Biochemist: The target is UPF0102 protein IANPNBLG_01320, from Acidobacteriota.

Target sequence: MFDWLRHRARLRRWDHDRAWGRRGEDVAHRYLRARGYTIVARNYRTRSGSGEVDLIGWDGKTLAFIEVKARRTEEFGSPDRAVDPEKQRRLLIAARDYARHAGVEWEKTRFDIVSVVWRKPEGVTLIRDAFAKTDAAARGGY

Starting binder: MRLRIYDPEGRQLAELAGSFEVADVMAALEHLRSQGKGRKHIVIADPAGLEAIAREAERFGEIVIMSEEQWRAYEERLRALRQ

Backbone model:
């Protein structure tokens, strides 16, 4: 395959993926609110740019840091896509930063995943407590 | 359409809503297993999804499938046991 064909296809996909990403966050936001979450932040970024969280909200007394994944139907299902260590690290950085500034005890925090699949109607998956609050990958030595 | 996954203690681990397929359910179960949640899960599904889910769920071991009404009765029993 020629590199310029791949390059042009990647640019068009990037524009569509950005649009799907924003729509996915809107769907996730509405879904979580319907499930009793109180959303307090969207697209939170640390000042350094090292951390980022798609949605932050209260699920009762638990402060949830929520990753939103949006995908097309044909591209579902790979376990390798379900967990990205670099994305998880950036989420952890943002979560610790936010909790510190908000005065929330780390023990009262949780990481959730919301996946949005583009069907009619949209498919939504919510996984509560989706991964650990420790950065084992960053400790990395062993 | 809606499907909920609980642990044996009645804690909701996941919820799938709207338009989803067996592959979406299996991906959620695989993720939960990778996080040490074990193989025993309680799944609530509408009648339209049960046969396909049952066929694929055998790979995950024991799964209990309930209607919404059966789950409410189960939840009430769990609450009574905690008191």
């Amino acid at each position: 395959m020629f590199d310029w064909l791949r390059h042009r296809a990647r640019l068009r996909r990037w524009d569509h993926d950005r649009a799907w990403g924003r729509r996915g966050e809107d769907v996730a936001h509405r879904y979580l609110r319907a499930r009793g979450y109180t959303i307090v932040a969207r697209n939170y970024r640390t000042r350094s740019g090292s951390g980022e969280v798609d949605l932050i909200g209260w699920d009762g007394k638990t402060l949830a840091f929520i990753e939103v994944k949006a995908r097309r139907t044909e591209e579902f299902g790979s376990p390798d896509r379900a967990v990205d260590p670099e994305k998880q690290r950036r989420l952890l950085i943002a979560a610790r930063d936010y909790a510190r500034h908000a005065g929330v005890e780390w023990e009262k925090t949780r990481f959730d995943i919301v996946s949005v699949v583009w069907r009619k109607p949209e498919g939504v998956t919510l996984i509560r407590d989706a991964f650990a609050k420790t950065d084992a990958a960053a400790r990395g030595g062993y | 359409m809606r499907l909920r996954i609980y642990d044996p203690e009645g804690r909701q681990l996941a919820e799938l809503a709207g338009s989803f397929e067996v592959a979406d359910v299996m991906a959620a179960l695989e993720h939960l297993r990778s996080q040490g949640k074990g193989r025993k899960h309680i799944v609530i599904a509408d009648p339209a999804g049960l046969e396909a889910i049952a066929r694929e769920a055998e790979r995950f071991g024991e799964i209990v499938i309930m209607s919404e009404e059966q789950w409410r009765a189960y939840e009430e029993r769990l609450r009574a046991l905690r008191q």

Structural biologist: All structures and binding outcomes here are computational estimates, and none has been measured.

Biochemist: The first round changes the binder by A17->L. Is predicted binding stronger or weaker?

Structural biologist: Much weaker, so the starting design stays as the parent. Binder A17, on the second strand, rests against target Y31 and makes a backbone hydrogen bond with target V124. With leucine, no reliable binding arrangement emerges. A larger side chain may leave the two strands too little room to pair.

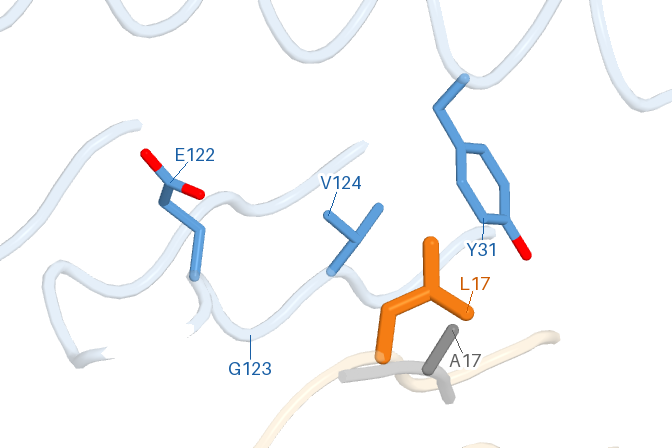
A17->L overlaid on the parent's pose, with the old side chain gray, the new one orange, and target Y31, E122, G123 and V124 blue. Each close-up shows one of several predicted models, with close polar atoms joined by dashes; the text counts only contacts that most of the models share.

Biochemist: Will R2->N, Q12->A and L16->N let the binder engage the target more strongly?

Structural biologist: No, far less strongly in the prediction, which cannot place the binder with confidence. In the parent, R2 sits near the like-charged target R35, Q12 only grazes the target, and L16 lies against target T125. Losing that leucine's nonpolar surface could matter, though the changes aren't separated.

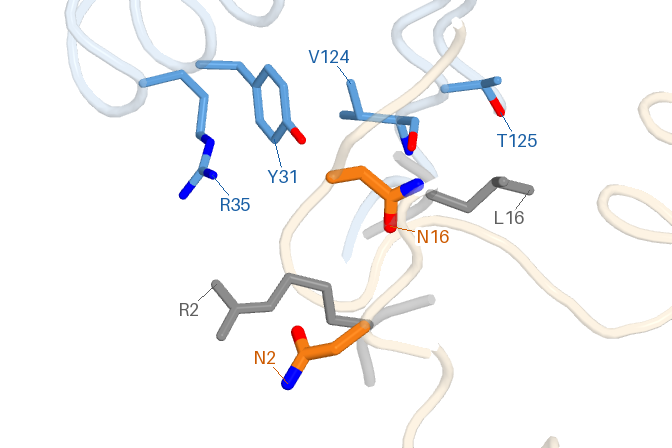
L16->N and R2->N overlaid on the parent's pose, with target Y31, R35, V124 and T125.

Biochemist: E9->R, Q35->R and G38->S would impair recognition of the target. True?

Structural biologist: Not true; predicted recognition improves, and this becomes the parent. Binder Q35, on the first helix, touches target A130 and F131. Arginine keeps both, reaches target A132, and adds a salt bridge to target D129 and a hydrogen bond to its backbone. That long, positive side chain plausibly helps, although the two loop changes, which make no lasting contact, could contribute.

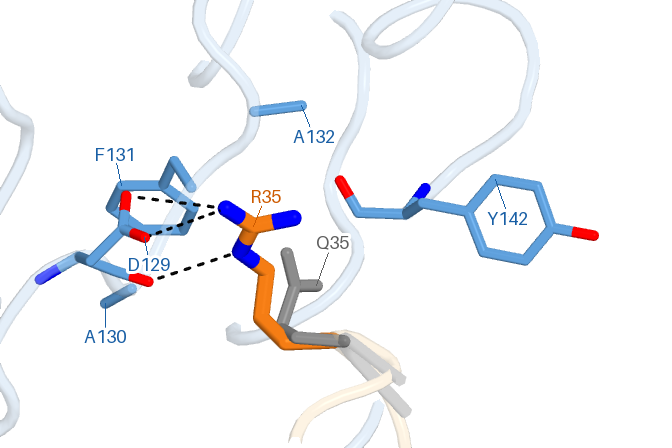
Q35->R with target D129, A130, F131 and A132.

Biochemist: Stronger or weaker with L13->A, E21->Y and K37->R?

Structural biologist: Weaker, as modelled. Binder position 13 keeps its backbone bond to target R128. Tyrosine at 21 lies against target F76 and R119 but gives up glutamate's salt bridge to R119, and arginine at 37 loses lysine's bridge to target D129. The missing charge pairs probably outweigh the added packing.

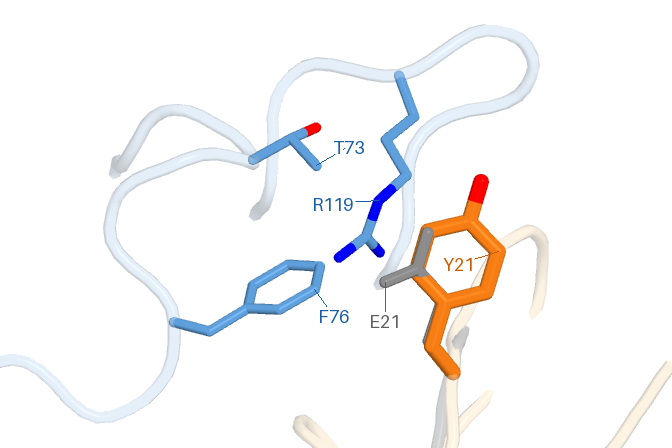
E21->Y with target T73, F76 and R119.

Biochemist: Will L13->V, L32->P and K37->E give a firmer hold?

Structural biologist: No, the computed hold is weaker, and the binder sits differently. Its backbone bond from position 13 to target R128 goes, as does its bridge from 37 to target D129. Glutamate may repel that aspartate, and proline may distort the binder's first helix.

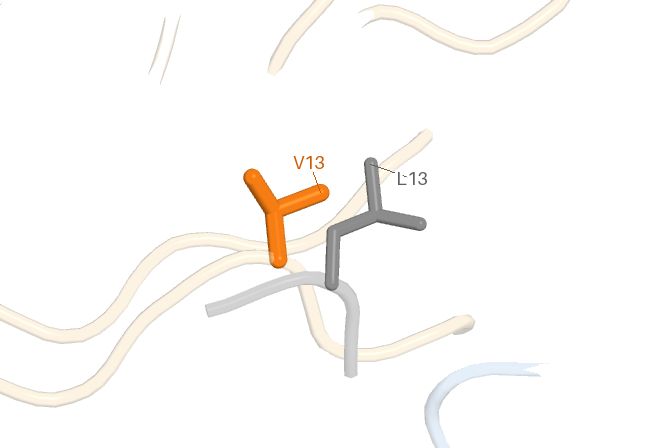
L13->V, with the parent overlaid on the variant's pose.

Biochemist: S19->Y would impair recognition. Is that so?

Structural biologist: Yes, recognition is predicted to suffer. Binder S19, in a loop, hydrogen-bonds with target R119 and the backbone of target K120, P121 and E122. Tyrosine keeps only packing against R119, and binder E21 stops packing there. The ring seems too bulky for this close fit.

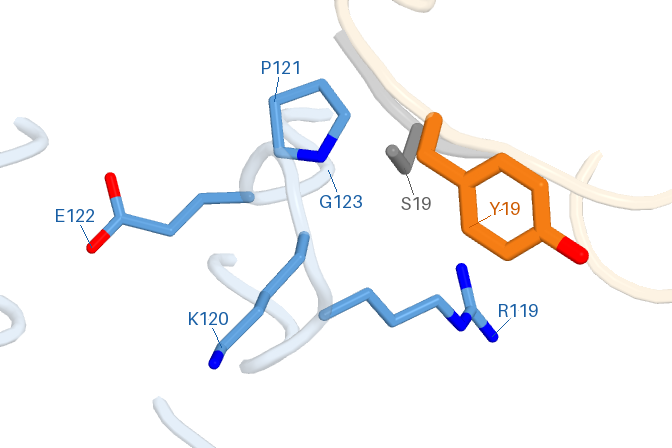
S19->Y with target R119 through G123.

Biochemist: Pick the word for binding with Q70->E: stronger or weaker?

Structural biologist: Stronger, by prediction, so E70 is carried forward. This position is on the binder's third helix, and neither side chain keeps contact with the target, so the contacts don't explain the gain.

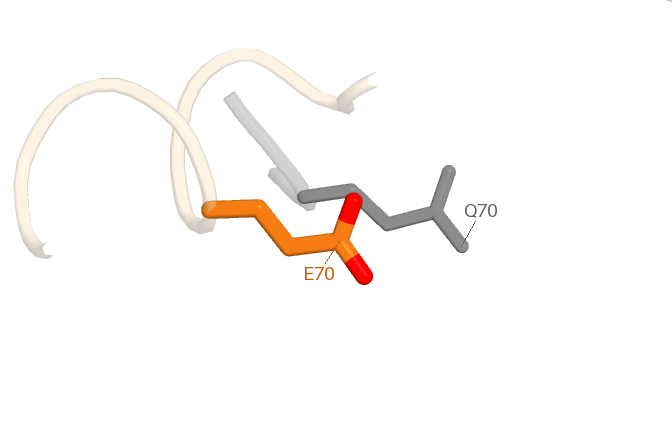
Close-up of Q70->E on the binder.

Biochemist: Will A14->M, A27->V and R35->K strengthen engagement?

Structural biologist: No, predicted engagement falls sharply, with no dependable complex. In the parent, A14 sits against target I127, R35 bridges to target D129, and A27 has no regular partner. Methionine might crowd the paired strands, and lysine offers fewer hydrogen bonds than arginine, but neither is tested alone.

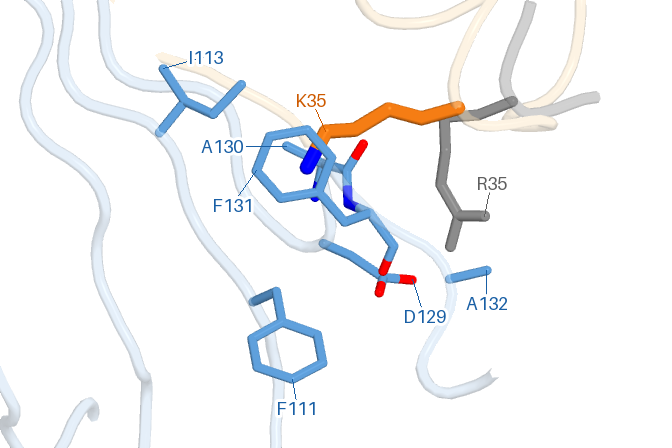
R35->K overlaid on the parent's pose, with target D129, A130, F131 and A132.

Biochemist: True or false: S67->D would impair recognition.

Structural biologist: True, modelled recognition declines. Neither residue in this binder loop has a persistent contact with the target, so the interface offers no explanation.

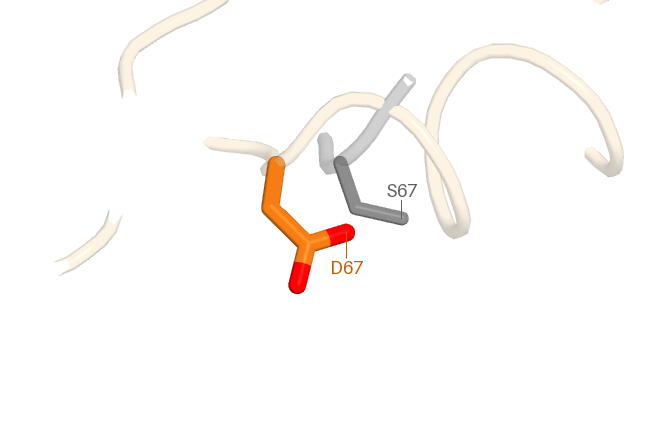
Close-up of S67->D on the binder.

Biochemist: Is binding stronger or weaker with Q12->N, E21->D and A27->P?

Structural biologist: It is expected to be much weaker. Binder N12 retains a hydrogen bond to target R128, but the shorter acid at 21 loses its bridge to target R119, and binder S19 loses its bond to target K120. Proline may also disrupt the first helix. New contacts, including a bridge from binder E15 to target R128, apparently don't compensate.

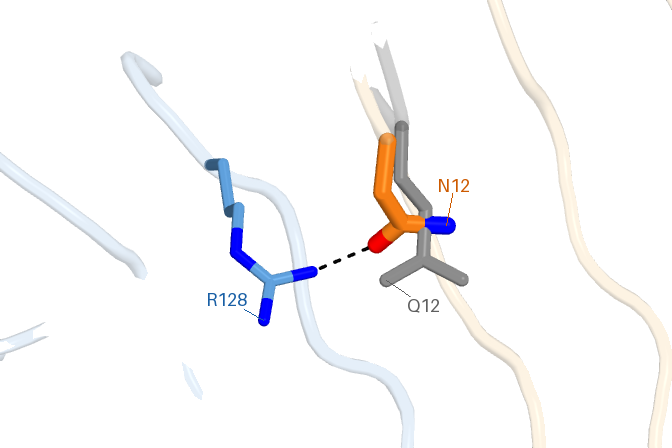
Q12->N with target R128.

Biochemist: Will H31->L, L50->R and L81->A let the binder engage more strongly?

Structural biologist: Yes, more strongly in the prediction, and all three join the parent. Leucine at 31 gives up histidine's hydrogen bond to the backbone of target A130 but still sits against target I127 and A130, and binder L32 now meets I127 too. This patch seems to suit nonpolar side chains. Binder positions 50 and 81 stay off the interface, though indirect effects remain possible.

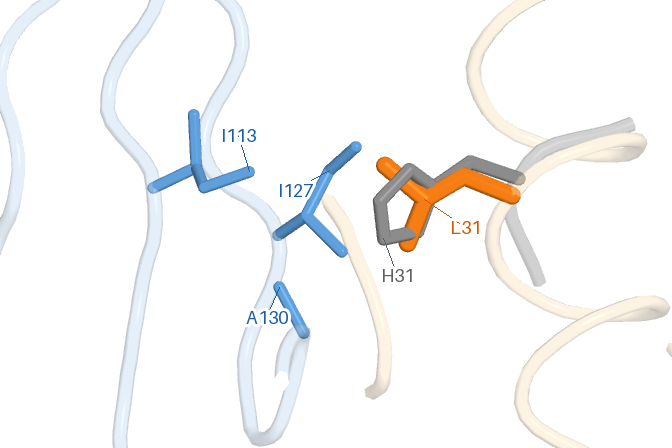
H31->L with target I113, I127 and A130.

Biochemist: L13->M, S19->G and D24->H would impair recognition. True?

Structural biologist: True, and the predicted loss is large. Backbone bonds persist at binder positions 13 and 19, but glycine lacks serine's hydroxyl and its packing against the target loop. Histidine at 24 exchanges a salt bridge with target R119 for contact with target V117. Both changes could loosen the hold around R119.

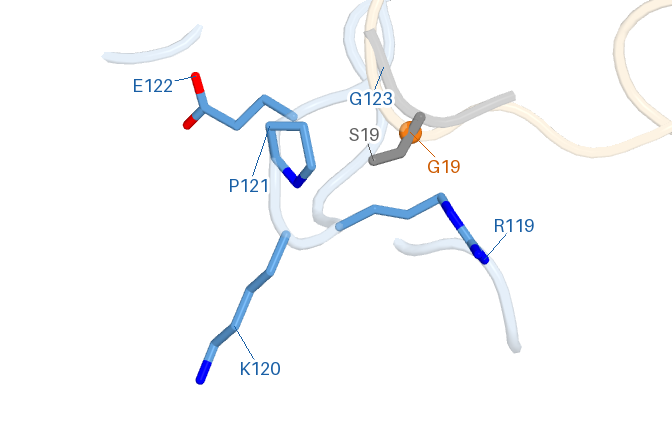
S19->G with target R119 through G123.

Biochemist: Which fits F20->M, D24->E and R35->T, stronger or weaker?

Structural biologist: Far weaker, as computed. Binder position 20 still only brushes target R119, and E24 preserves the bridge to it. Threonine at 35 touches just target A130, losing D129, F131 and A132, while binder Q12 and S19 also lose hydrogen bonds. The missing arginine is a likely contributor.

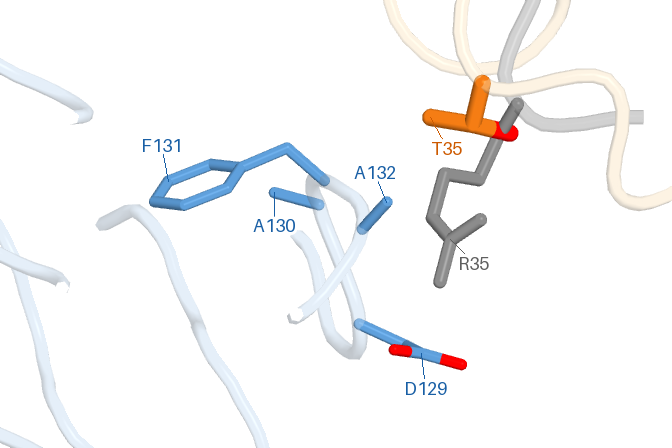
R35->T with target D129, A130, F131 and A132.

Biochemist: Will L31->H, R35->Q and V43->H tighten binding?

Structural biologist: No, predicted binding is much weaker. With the starting residues back at 31 and 35, the bridge from 35 to target D129 disappears, and binder L32 no longer rests on target I127. That supports the earlier readings, but histidine at 43, off the interface on the third strand, might also disturb the fold.

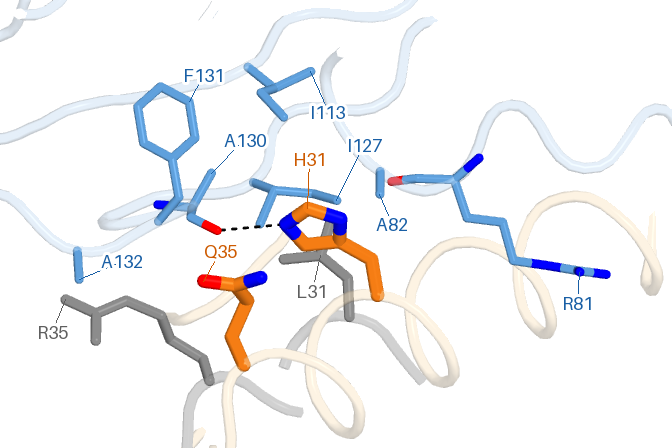
R35->Q and L31->H with target I113, I127, A130, F131 and A132.

Biochemist: Suppose I say S19->I impairs recognition. Is that true?

Structural biologist: True, according to the prediction. Isoleucine still lies against target R119 and P121 and keeps its backbone bond to R119, but the hydrogen bonds to target K120, P121 and E122 vanish. As with tyrosine, packing seems a poor substitute for serine's small, polar fit.

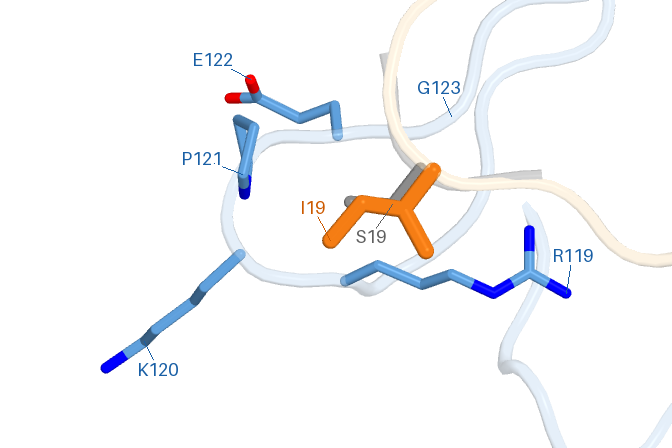
S19->I with target R119 through G123.

Biochemist: Stronger or weaker for A14->V?

Structural biologist: Weaker, in the model. Valine touches target I127 just as alanine does, but binder L32 loses its contact with that residue. The branched side chain may keep the helix from settling beside the strand.

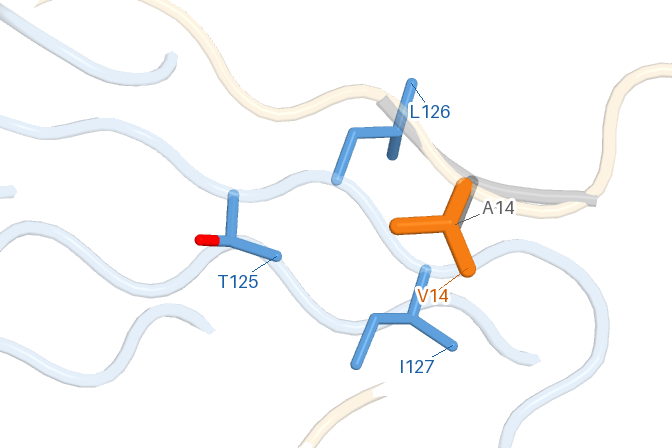
A14->V with target T125, L126 and I127.

Biochemist: Will E15->W, F20->Y and E21->W make the binder engage more strongly?

Structural biologist: No, far less strongly as predicted, and its placement becomes uncertain. The parent's E15 hydrogen-bonds to target Y31 and bridges to target R35, while its E21 bridges to target R119, which its F20 merely skims. Tryptophans cannot supply those charge pairs and may be too large.

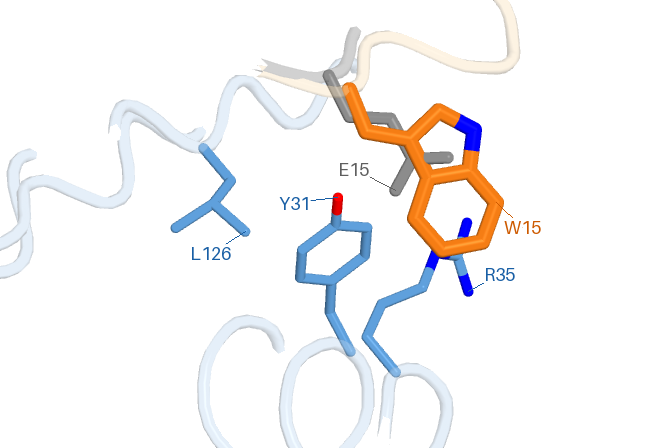
E15->W overlaid on the parent's pose, with target Y31, R35 and L126.

Biochemist: E15->N, S19->P and L32->V would impair recognition. True?

Structural biologist: True, severely so in the prediction, with no convincing bound arrangement. Asparagine removes the charge facing target R35, proline has neither serine's hydroxyl nor a backbone NH for the target loop, and valine shortens the reach toward target I127. Any of these could contribute.

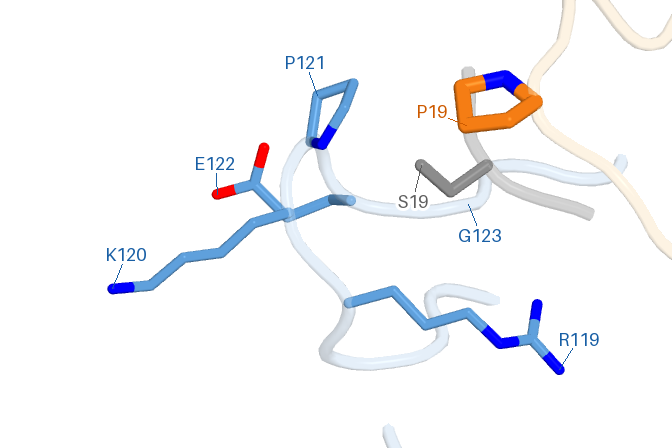
S19->P overlaid on the parent's pose, with target R119 through G123.

Biochemist: Pick the word for R2->K, L13->F and A14->E: stronger or weaker?

Structural biologist: Much weaker, as modelled, and no trustworthy complex forms. Lysine keeps a positive charge where the parent approaches target R35. Phenylalanine adds bulk where the binder's backbone pairs with target R128, and glutamate would put a charge against nonpolar target I127. I suspect that mismatch, but it isn't isolated.

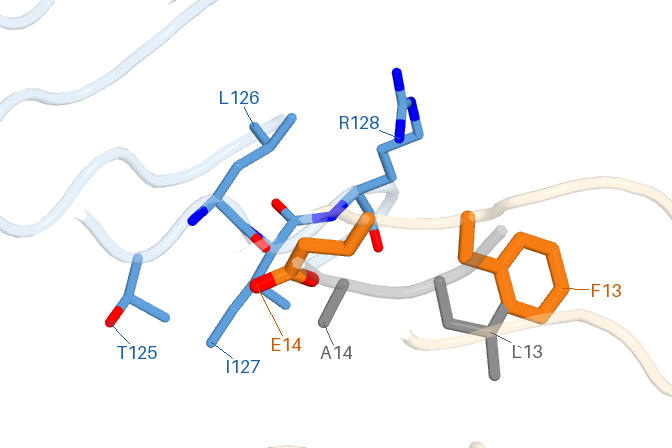
L13->F and A14->E overlaid on the parent's pose, with target T125 through R128.

Biochemist: Which design comes out best overall?

Structural biologist: The one carrying E9->R, H31->L, Q35->R, G38->S, L50->R, Q70->E and L81->A. It is predicted to bind far better than the start, with a confidently modelled interface.

Its sequence: MRLRIYDPRGRQLAELAGSFEVADVMAALELLRSRGKSRKHIVIADPAGREAIAREAERFGEIVIMSEEEWRAYEERLRAARQ

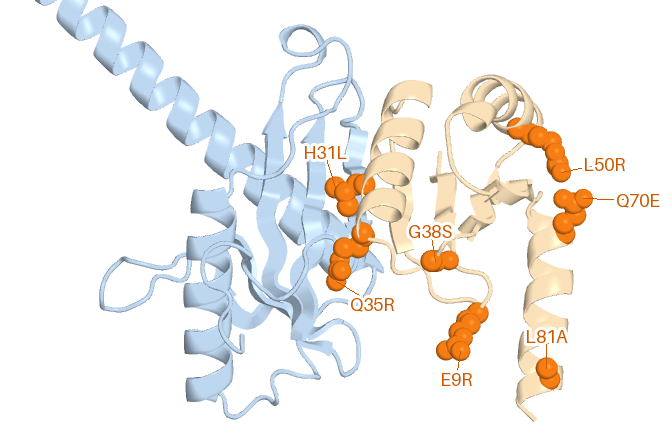
The whole final complex, with the target pale blue, the binder pale orange, and side chains that differ from the start as orange spheres.

Biochemist: What does this target want from a binder?

Structural biologist: The predictions favor a strand whose backbone at 13, 15 and 17 pairs with target R128, L126 and V124. Small alanines suit binder positions 14 and 17. Glutamate at 15, facing target Y31 and R35, and leucine at 16, against target T125, also look useful, though they are only changed alongside others.

At one end, the target loop from R119 to E122 favors a small, hydrogen-bonding serine at binder position 19, apparently supported by binder E21 and D24 pairing with target R119. At the other, the combined changes point to binder leucines at 31 and 32 over target I127, with arginine at 35 and lysine at 37 meeting target D129.

The predictions argue against extra bulk at binder positions 14, 17 and 19, prolines in the first helix or contact loop, and trading salt bridges for aromatic packing. Even keeping the charge may not preserve a bridge, as binder D21 and R37 suggest, so reach and shape seem to matter too.